# Swap by Swap: A Designed Binder for Transcription Factor Pcc1

The target is transcription factor Pcc1 from a Desulfurococcaceae archaeon.

Target sequence: MRLGITYRVRADSSVLNALHRALVPEILSLPSTCTGEVSTTQSDLVILVECSSLSKLRAVNNNLIGLVILLLRIVGELSNDRDST

Starting binder sequence: DEELEEAKAEIQEIKEEFKEEFPGLDIEAEVEEEDNELRIRFRFHLPEGLIEGAEIVADILLDILLEILELIEGILPEGTRIEFEVDIEIEVN

Computed backbone of the complex, before any changes:
């Protein structure tokens, strides 16, 4: 069984650059049974991870989706702060 | 052929179950055969307003991904390739 996950984020380049900087260390530290890439364009960031086992992909996915969600929460707070203050 | 059609039906049922559990999320599922490999692709489209509710989105998305991974482990052949595609749009205006 081959298991892959792809995240595609569309945002301004400043947001994508922040995501990219945070995600590169995670991609470089993947277990040897997984491969991953992160790439960005002017409007898209794409994260690709592929693992040979479900237990490995689940662990990697938990780390990556947790980081993406954290960063999106920070972006949401900045947008809300802009409206409030 | 018939195996492909059976896989499509099972994946469609899984998609409908998740749509009922998580109304408001656009979930798409595709089943394709490419290079003698069965490929299953789930697409999640996060609506424009979800960034303001990021904590709720985080909980829902993680739960959906984990449940799909657990269901797929027991249902599909070992030669199956499974891809998740998560589209996230961030409102910047």
């Amino acid at each position: 069984m081959r298991l892959g996950i792809t995240y595609r984020v569309r945002a301004d380049s400043s947001v994508l650059n922040a995501l990219h900087r945070a995600l590169v260390p995670e991609i470089l530290s993947l277990p040897s049974t997984c491969t991953g890439e992160v790439s960005t364009t002017q409007s898209d960031l794409v994260i690709l991870v592929e693992c040979s086992s479900l237990s490995k992909l689940r662990a990697v996915n938990n780390n990556l989706i947790g980081l993406v969600i954290l960063l999106l929460r920070i972006v949401g707070e900045l947008s809300n702060d802009r409206d409030s203050t | 052929d018939e195996e492909l059609e059976e896989a499509k039906a099972e994946i469609q049922e899984i998609k409908e179950e998740f749509k009922e559990e998580f109304p408001g999320l656009d979930i798409e599922a595709e089943v394709e055969e490419e290079d003698n490999e069965l490929r299953i692709r789930f697409r999640f489209h996060l609506p424009e307003g979800l960034i303001e509710g990021a904590e709720i989105v985080a909980d829902i998305l993680l739960d959906i991904l984990l449940e799909i991974l657990e269901l797929i482990e027991g249902i599909l052949p070992e030669g199956t390739r499974i891809e998740f595609e998560v589209d996230i749009e961030i409102e910047v205006n």

The structures and the binding effects described here were all computed; none was measured.

## Asparagine for Leu65, histidine for Phe84, lysine for Glu89

The parent, meaning the best design so far, is here the starting binder. This mutant puts asparagine in place of Leu65 on the binder's second helix, and histidine in place of Phe84 and lysine in place of Glu89 on its third strand. Together the swaps are predicted to impair binding, so the parent stays. Neither design is placed on the target with any certainty, so no contact can be trusted to explain the drop. One possibility is that two greasy side chains have become polar.

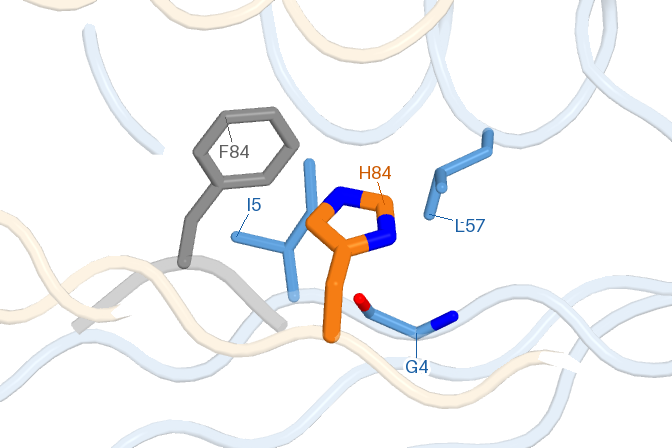
Histidine in place of Phe84, near target residues Gly4, Ile5 and Leu57, with the old side chain in gray, the new one in orange and the target in blue. These views use one predicted model apiece and draw its polar contacts as dashes; the text goes by what most predictions agree on, which may be fewer bonds.

## Proline for Ile51, serine for Leu62, histidine for Glu83

The next mutant has proline in place of Ile51 in a loop, serine in place of Leu62 on helix 2, and histidine in place of Glu83 on strand 3. It is predicted to improve binding and becomes the new parent. The model now commits to a docked arrangement. His83 rests against the target's Gly4 and Thr6 and hydrogen-bonds to Thr6, while Pro51 and Ser62 make only slight contact with the target's Arg73 and Ile65. Histidine combines a ring with polar groups, which may suit this spot, but the three swaps cannot be separated.

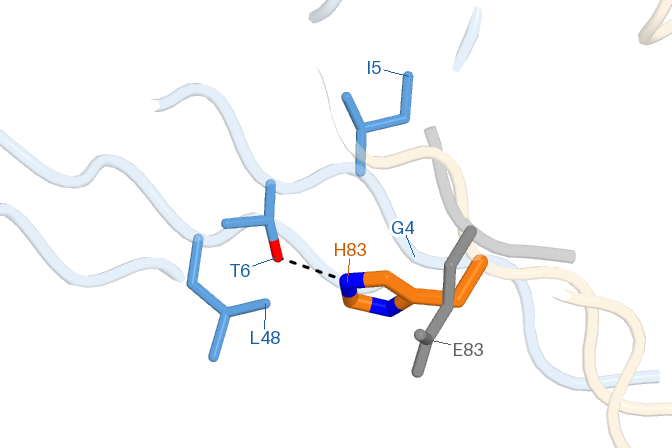
Histidine in place of Glu83, beside target residues Gly4, Ile5, Thr6 and Leu48.

## Leucine for Ser62, glutamine for Ile82, leucine for His83

Here leucine returns in place of Ser62, glutamine stands in place of Ile82 on strand 3, and leucine in place of His83. The mutant is less likely to bind, by the model, and is dropped. In the parent, Ile82 pairs through its backbone with the target's Arg2 and Gly4 and covers Leu3 with its side chain, while His83 holds Thr6. In the mutant the docking is no longer certain. Glutamine is a poor match for greasy Leu3, and leucine cannot make histidine's side-chain hydrogen bond; either could contribute.

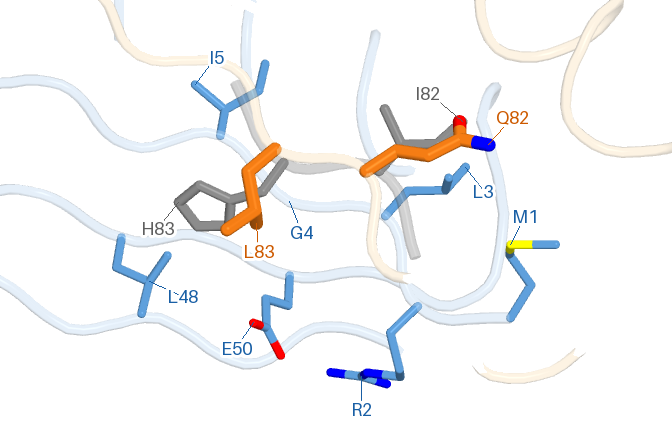
Glutamine in place of Ile82 and leucine in place of His83, with target residues Met1, Arg2, Leu3, Gly4, Ile5, Leu48 and Glu50.

## Lysine for Leu69, leucine for Glu70, leucine for Glu73

Three helix 2 positions change: lysine in place of Leu69, leucine in place of Glu70, and leucine in place of Glu73. Binding is predicted to weaken, and the parent is kept. There, Leu69 and Glu73 both lie against the target's Leu54, and Glu70 forms a salt bridge with its Arg58. The mutant has no dependable docked arrangement. Lysine brings a positive charge to a greasy contact near Arg58, a plausible source of trouble, though the trio hides each swap's share.

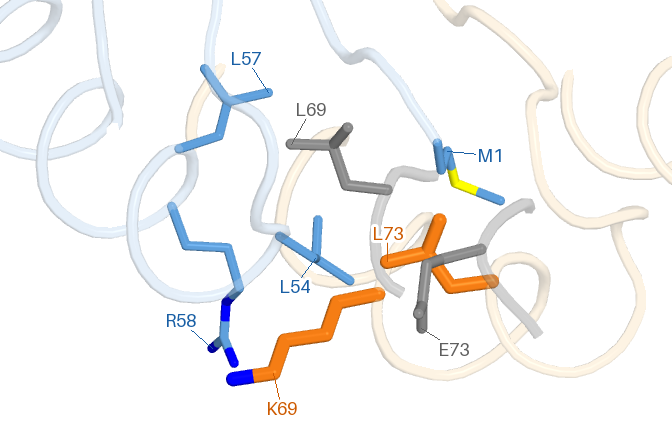
Lysine in place of Leu69 and leucine in place of Glu73, with target residues Met1, Leu54, Leu57 and Arg58.

## Tyrosine for Glu55, isoleucine for Phe84, methionine for Asp87

This mutant carries tyrosine in place of Glu55 on helix 2, plus isoleucine in place of Phe84 and methionine in place of Asp87 on strand 3. Predicted affinity is about unchanged, and the parent stays. Glu55 gives up a salt bridge with the target's Arg73, but Tyr55 lies across Ile69, Leu72 and Arg73. Ile84 keeps the backbone pairing with Gly4 and Thr6 yet loses Phe84's contact with Ile5. Residue 87 touches Arg8 either way. Gains and losses may simply cancel.

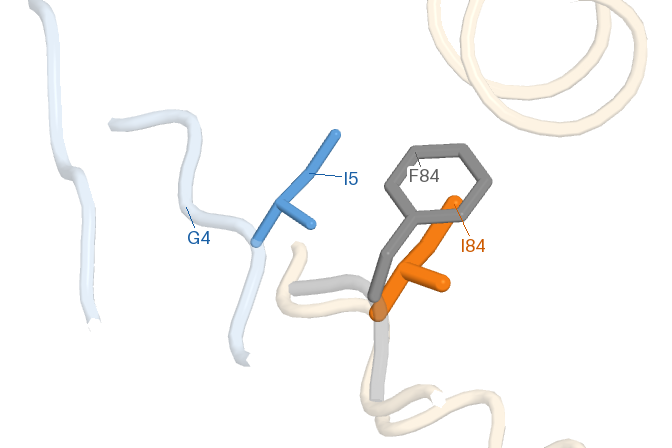
Isoleucine in place of Phe84, beside target residues Gly4 and Ile5.

## Asparagine for Glu91

A single swap puts asparagine in place of Glu91, in a loop near the binder's end. It is predicted to be harmless, with no real change, and is not carried forward. Neither side chain holds a lasting contact with the target, so removing the charge probably matters little here.

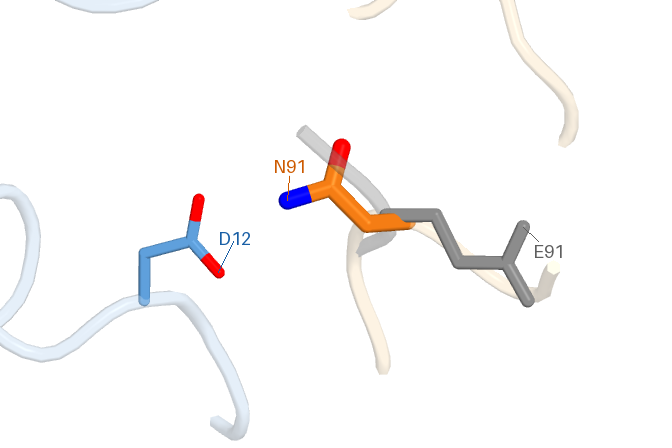
Asparagine in place of Glu91, with target residue Asp12 nearby.

## Tyrosine for Glu70

Tyrosine in place of Glu70 on helix 2 leaves predicted affinity about where it was, and the parent stays. The salt bridge to the target's Arg58 disappears, leaving only a light touch on the same residue. On its own, then, this charge pair seems dispensable. That makes its loss an unlikely full explanation for the earlier helix 2 trio.

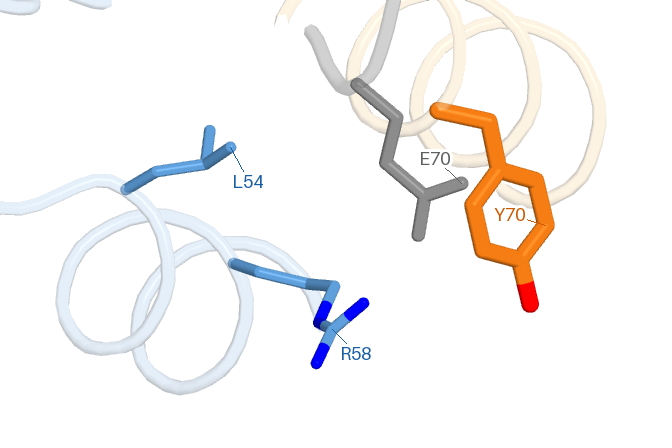
Tyrosine in place of Glu70, beside target residues Leu54 and Arg58.

## Tyrosine for Gly79

Tyrosine in place of Gly79, in the loop leading into strand 3, is predicted to strengthen binding, and this mutant becomes the parent. Gly79 has no lasting contact; Tyr79 only grazes the target's Met1. Nearby, Thr80 gains a backbone hydrogen bond with Arg2 and His83 now reaches Ile5, while Glu73 loses Leu54. Since Tyr79 itself touches so little, any benefit may come through these neighbors.

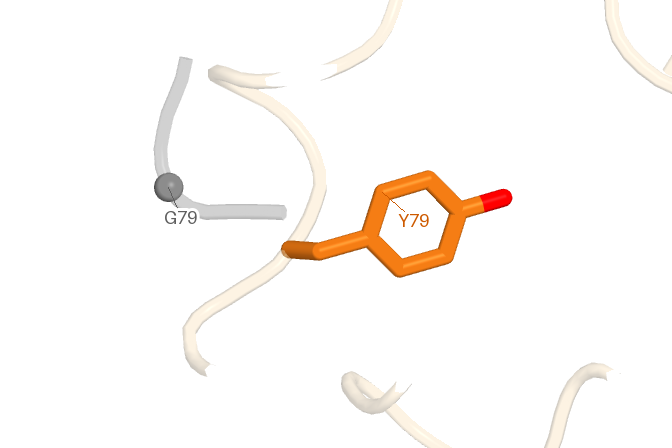
Tyrosine in place of Gly79, with no target residue close enough to be drawn.

## Tryptophan for Tyr79

Tryptophan in place of Tyr79 keeps an aromatic ring in that loop but makes it larger. The mutant is predicted to impair binding, and the parent stands. Trp79 grazes Met1 just as Tyr79 did. Elsewhere, Glu73 regains its contact with the target's Leu54, and His83 loses its packing against Thr6. The added bulk may disturb the nearby strand, but these small changes do not clearly explain the result.

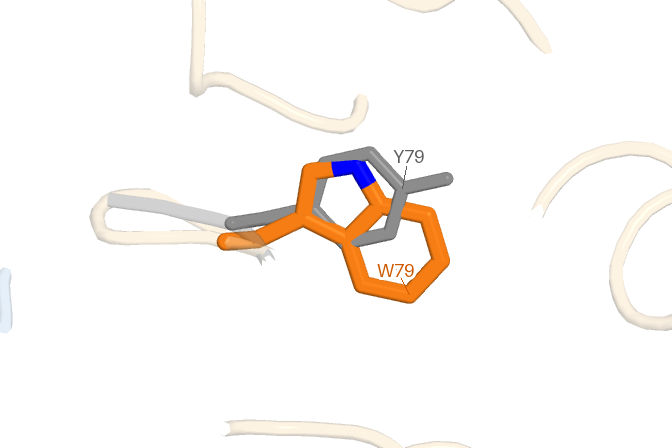
Tryptophan in place of Tyr79, with no target residue close enough to be drawn.

## Lysine for Glu48, glutamine for Glu85, isoleucine for Val86

Now lysine takes the place of Glu48 in a loop, glutamine the place of Glu85 on strand 3, and isoleucine the place of Val86 beside it. The mutant is more likely to bind, by the model, and is the new parent. Residue 48 has no steady contact before or after, and residue 85 still just brushes Thr6. Residue 86 keeps its backbone pairing with Thr6 and Arg8, and its packing on Tyr7 now extends to Ile5. Isoleucine's slightly larger greasy side chain may help, but the swaps were made together.

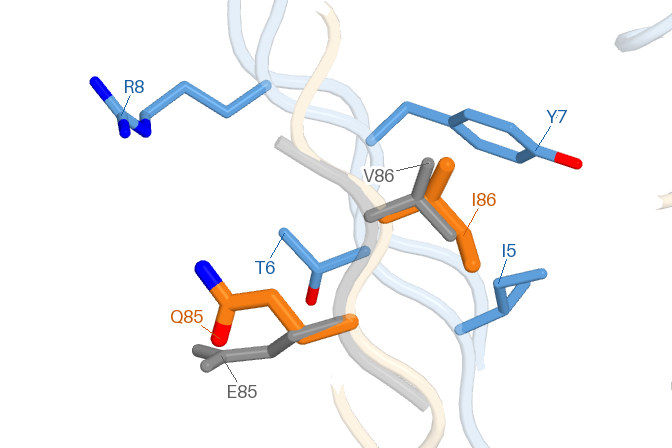
Isoleucine in place of Val86 and glutamine in place of Glu85, with target residues Ile5, Thr6, Tyr7 and Arg8.

## Serine for Gly49, aspartate for Glu89, threonine for Ile90

Serine replaces Gly49 in a loop, while on strand 3 aspartate replaces Glu89 and threonine replaces Ile90. Binding is predicted to stay about the same, and the parent is kept. Ser49 grazes the target's Asn80, and the shorter Asp89 has a weaker hold on Arg10. Thr90 loses Ala11 but keeps Leu72, and its side chain adds a hydrogen bond to Arg10's backbone; Val92 picks up Ala11. These gains may offset the losses.

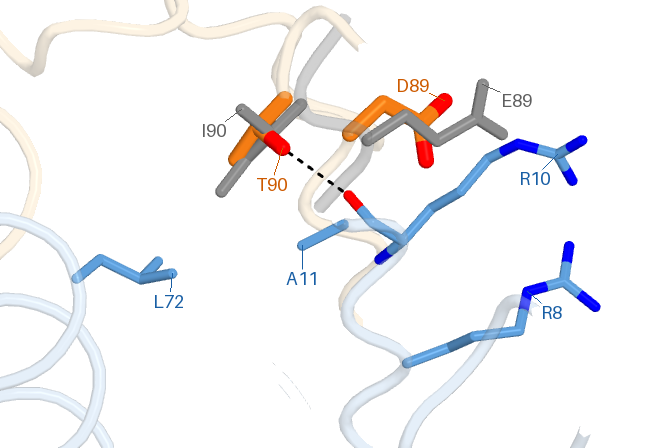
Threonine in place of Ile90 and aspartate in place of Glu89, with target residues Arg8, Arg10, Ala11 and Leu72.

## Aspartate for Glu55, isoleucine for Tyr79, threonine for His83

This mutant has aspartate in place of Glu55, isoleucine in place of Tyr79, and threonine in place of His83. Predicted affinity decreases sharply, and the parent stays. Asp55 preserves the salt bridge with Arg73, so that contact does not account for the fall. Ile79 loses the touch on Met1, and Ile90 loses Ala11. Thr83 barely meets Thr6, where His83 had packed on Gly4 and Ile5 and hydrogen-bonded to Thr6. Threonine is probably too small to replace it, though the effect of Ile79 is mixed in.

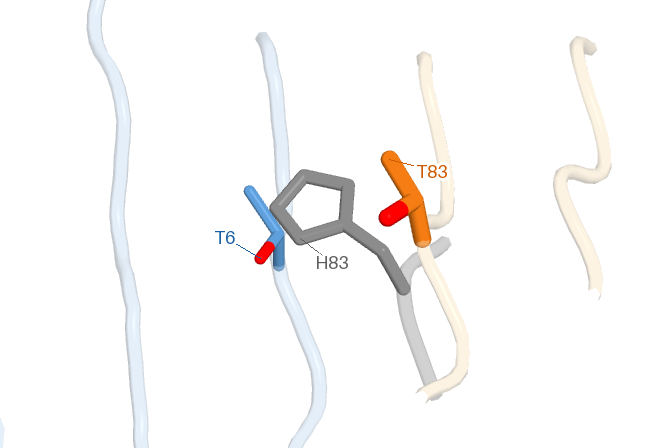
Threonine in place of His83, beside target residue Thr6.

## Valine for Glu55

Valine in place of Glu55, alone, is predicted to be harmless, with affinity about level; the parent is retained. The salt bridge to the target's Arg73 goes, but Val55 still packs against that residue. The charge at this helix position appears optional, in keeping with the earlier tyrosine mutant.

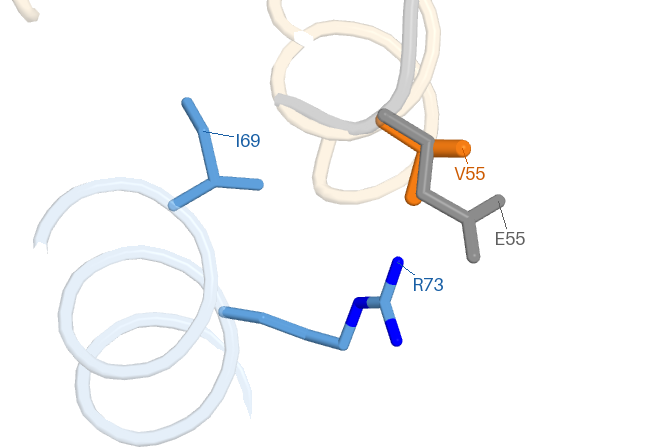
Valine in place of Glu55, beside target residues Ile69 and Arg73.

## Aspartate for Pro51, tryptophan for Phe84, methionine for Ile86

Aspartate goes in place of Pro51, tryptophan in place of Phe84, and methionine in place of Ile86. The combination is predicted to be harmful, by a wide margin, and is discarded. Asp51 sits near the target's Glu77, so two negative charges may repel. Trp84 keeps Phe84's contacts, while Met86 keeps Tyr7 but loses Ile5. His83 also lets go of Gly4 and Ile5, and Arg81 of Arg2. A new salt bridge between Glu89 and the target's Arg10 does not make up for this. Which swap does most harm is unclear.

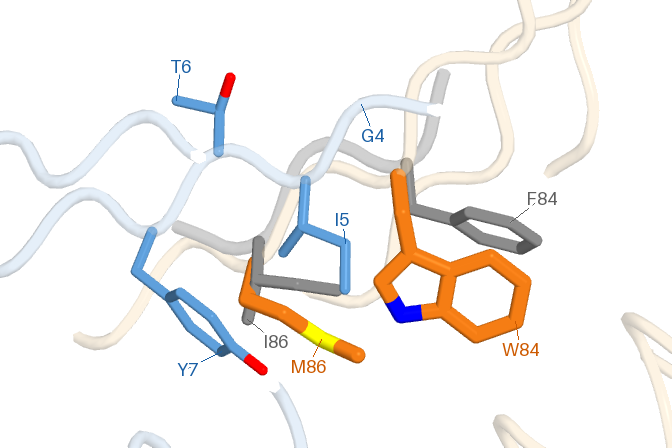
Tryptophan in place of Phe84 and methionine in place of Ile86, with target residues Gly4, Ile5, Thr6 and Tyr7.

## Alanine for Leu61, histidine for Leu76, tyrosine for His83

On helix 2, alanine replaces Leu61 and histidine replaces Leu76; on strand 3, tyrosine replaces His83. The mutant is much less likely to bind, by the model, and the parent stays. Ala61 loses the target's Ile65, and His76 loses a light touch on Met1. Tyr83 stays on Gly4 but gives up Ile5, and its hydrogen bond moves from Thr6 to Glu50. Glu89 gains a salt bridge with Arg10, while Ile90 loses Ala11. Reduced greasy contact along the helix is a likely factor, though not an isolated one.

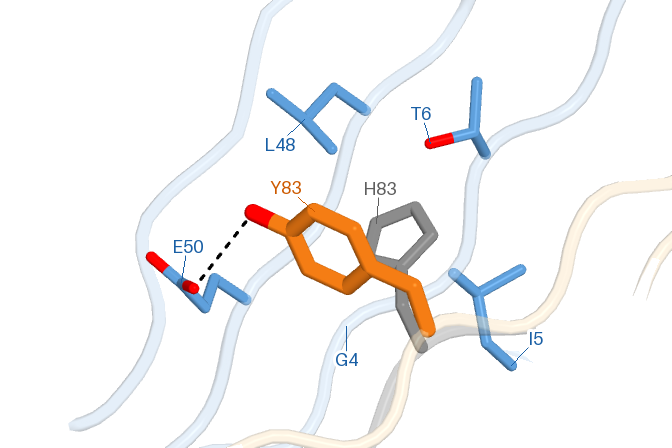
Tyrosine in place of His83, with target residues Gly4, Ile5, Thr6, Leu48 and Glu50.

## Valine for Phe84

Valine in place of Phe84, a single swap on strand 3, is predicted to improve binding greatly, and the mutant is carried forward. Val84 keeps the backbone pairing with Gly4 and Thr6 but loses the contact with Ile5. The whole binder shifts: Leu50 now meets the target's Val15, Pro51 meets Ser79, and Ala54 meets Val75, while Glu55 loses Arg73 and Leu69 loses Leu54. The smaller side chain may permit this new fit. Isoleucine brought no such gain, but it came with other swaps in an earlier parent.

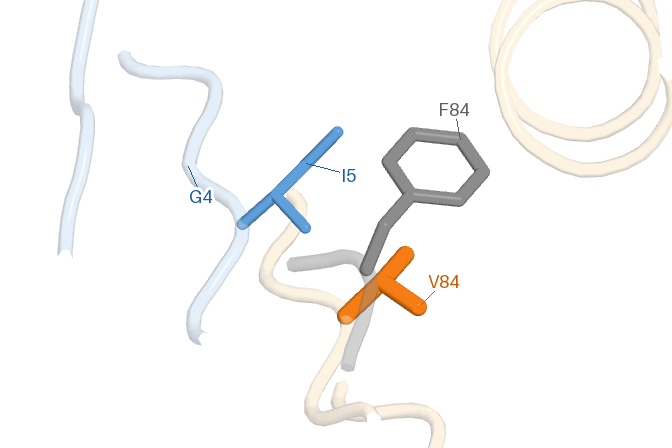
Valine in place of Phe84, beside target residues Gly4 and Ile5.

## The final design

The valine mutant is the best design overall, and is predicted to bind far better than the starting one.

Final binder sequence: DEELEEAKAEIQEIKEEFKEEFPGLDIEAEVEEEDNELRIRFRFHLPKGLPEGAEIVADILSDILLEILELIEGILPEYTRIHVQIDIEIEVN

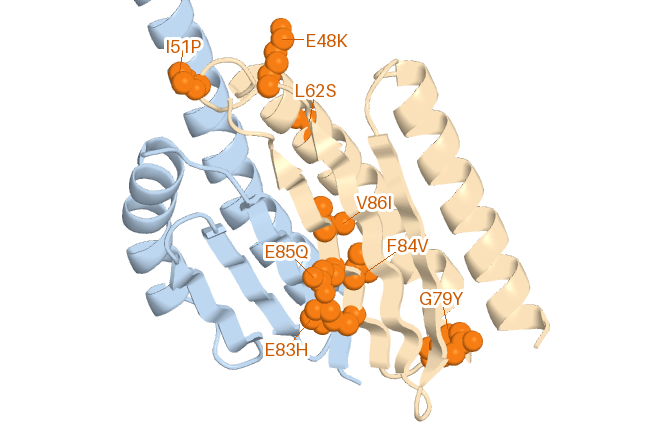
The whole final complex, with the target in pale blue, the binder in pale orange, and the side chains that differ from the start as orange spheres.

## What this target wants from a binder

The predictions favor a strand that pairs with the target's edge from Arg2 to Arg10, backed by a greasy helix. On the strand, Ile82 covers Leu3, Ile86 covers Tyr7 and Ile90 reaches Ala11. Greasy side chains look suitable at all three, although threonine at 90 is tolerated in company. Position 83 favors histidine, which meets Gly4, Ile5 and Thr6; leucine, threonine and tyrosine all appear in weaker mutants, but never alone. At 84, valine is the clearest single gain.

On the helix, Leu61, Leu65, Leu69, Ile72 and Leu76 face greasy target residues such as Leu3, Leu54, Leu57, Ile65 and Ile69. Polar or much smaller replacements at 61, 65, 69 and 76 occur only in weaker mutants, always alongside other swaps. Asp59 and Glu73 form salt bridges with Arg73 and Arg58, but neither pairing was tested alone. The charges at 55 and 70 seem optional.

In the loops, tyrosine at 79 is favored over glycine and tryptophan, for reasons the contacts leave open. Proline at 51 packs on Ser79, and an acidic residue there is best avoided, since Glu77 is close by.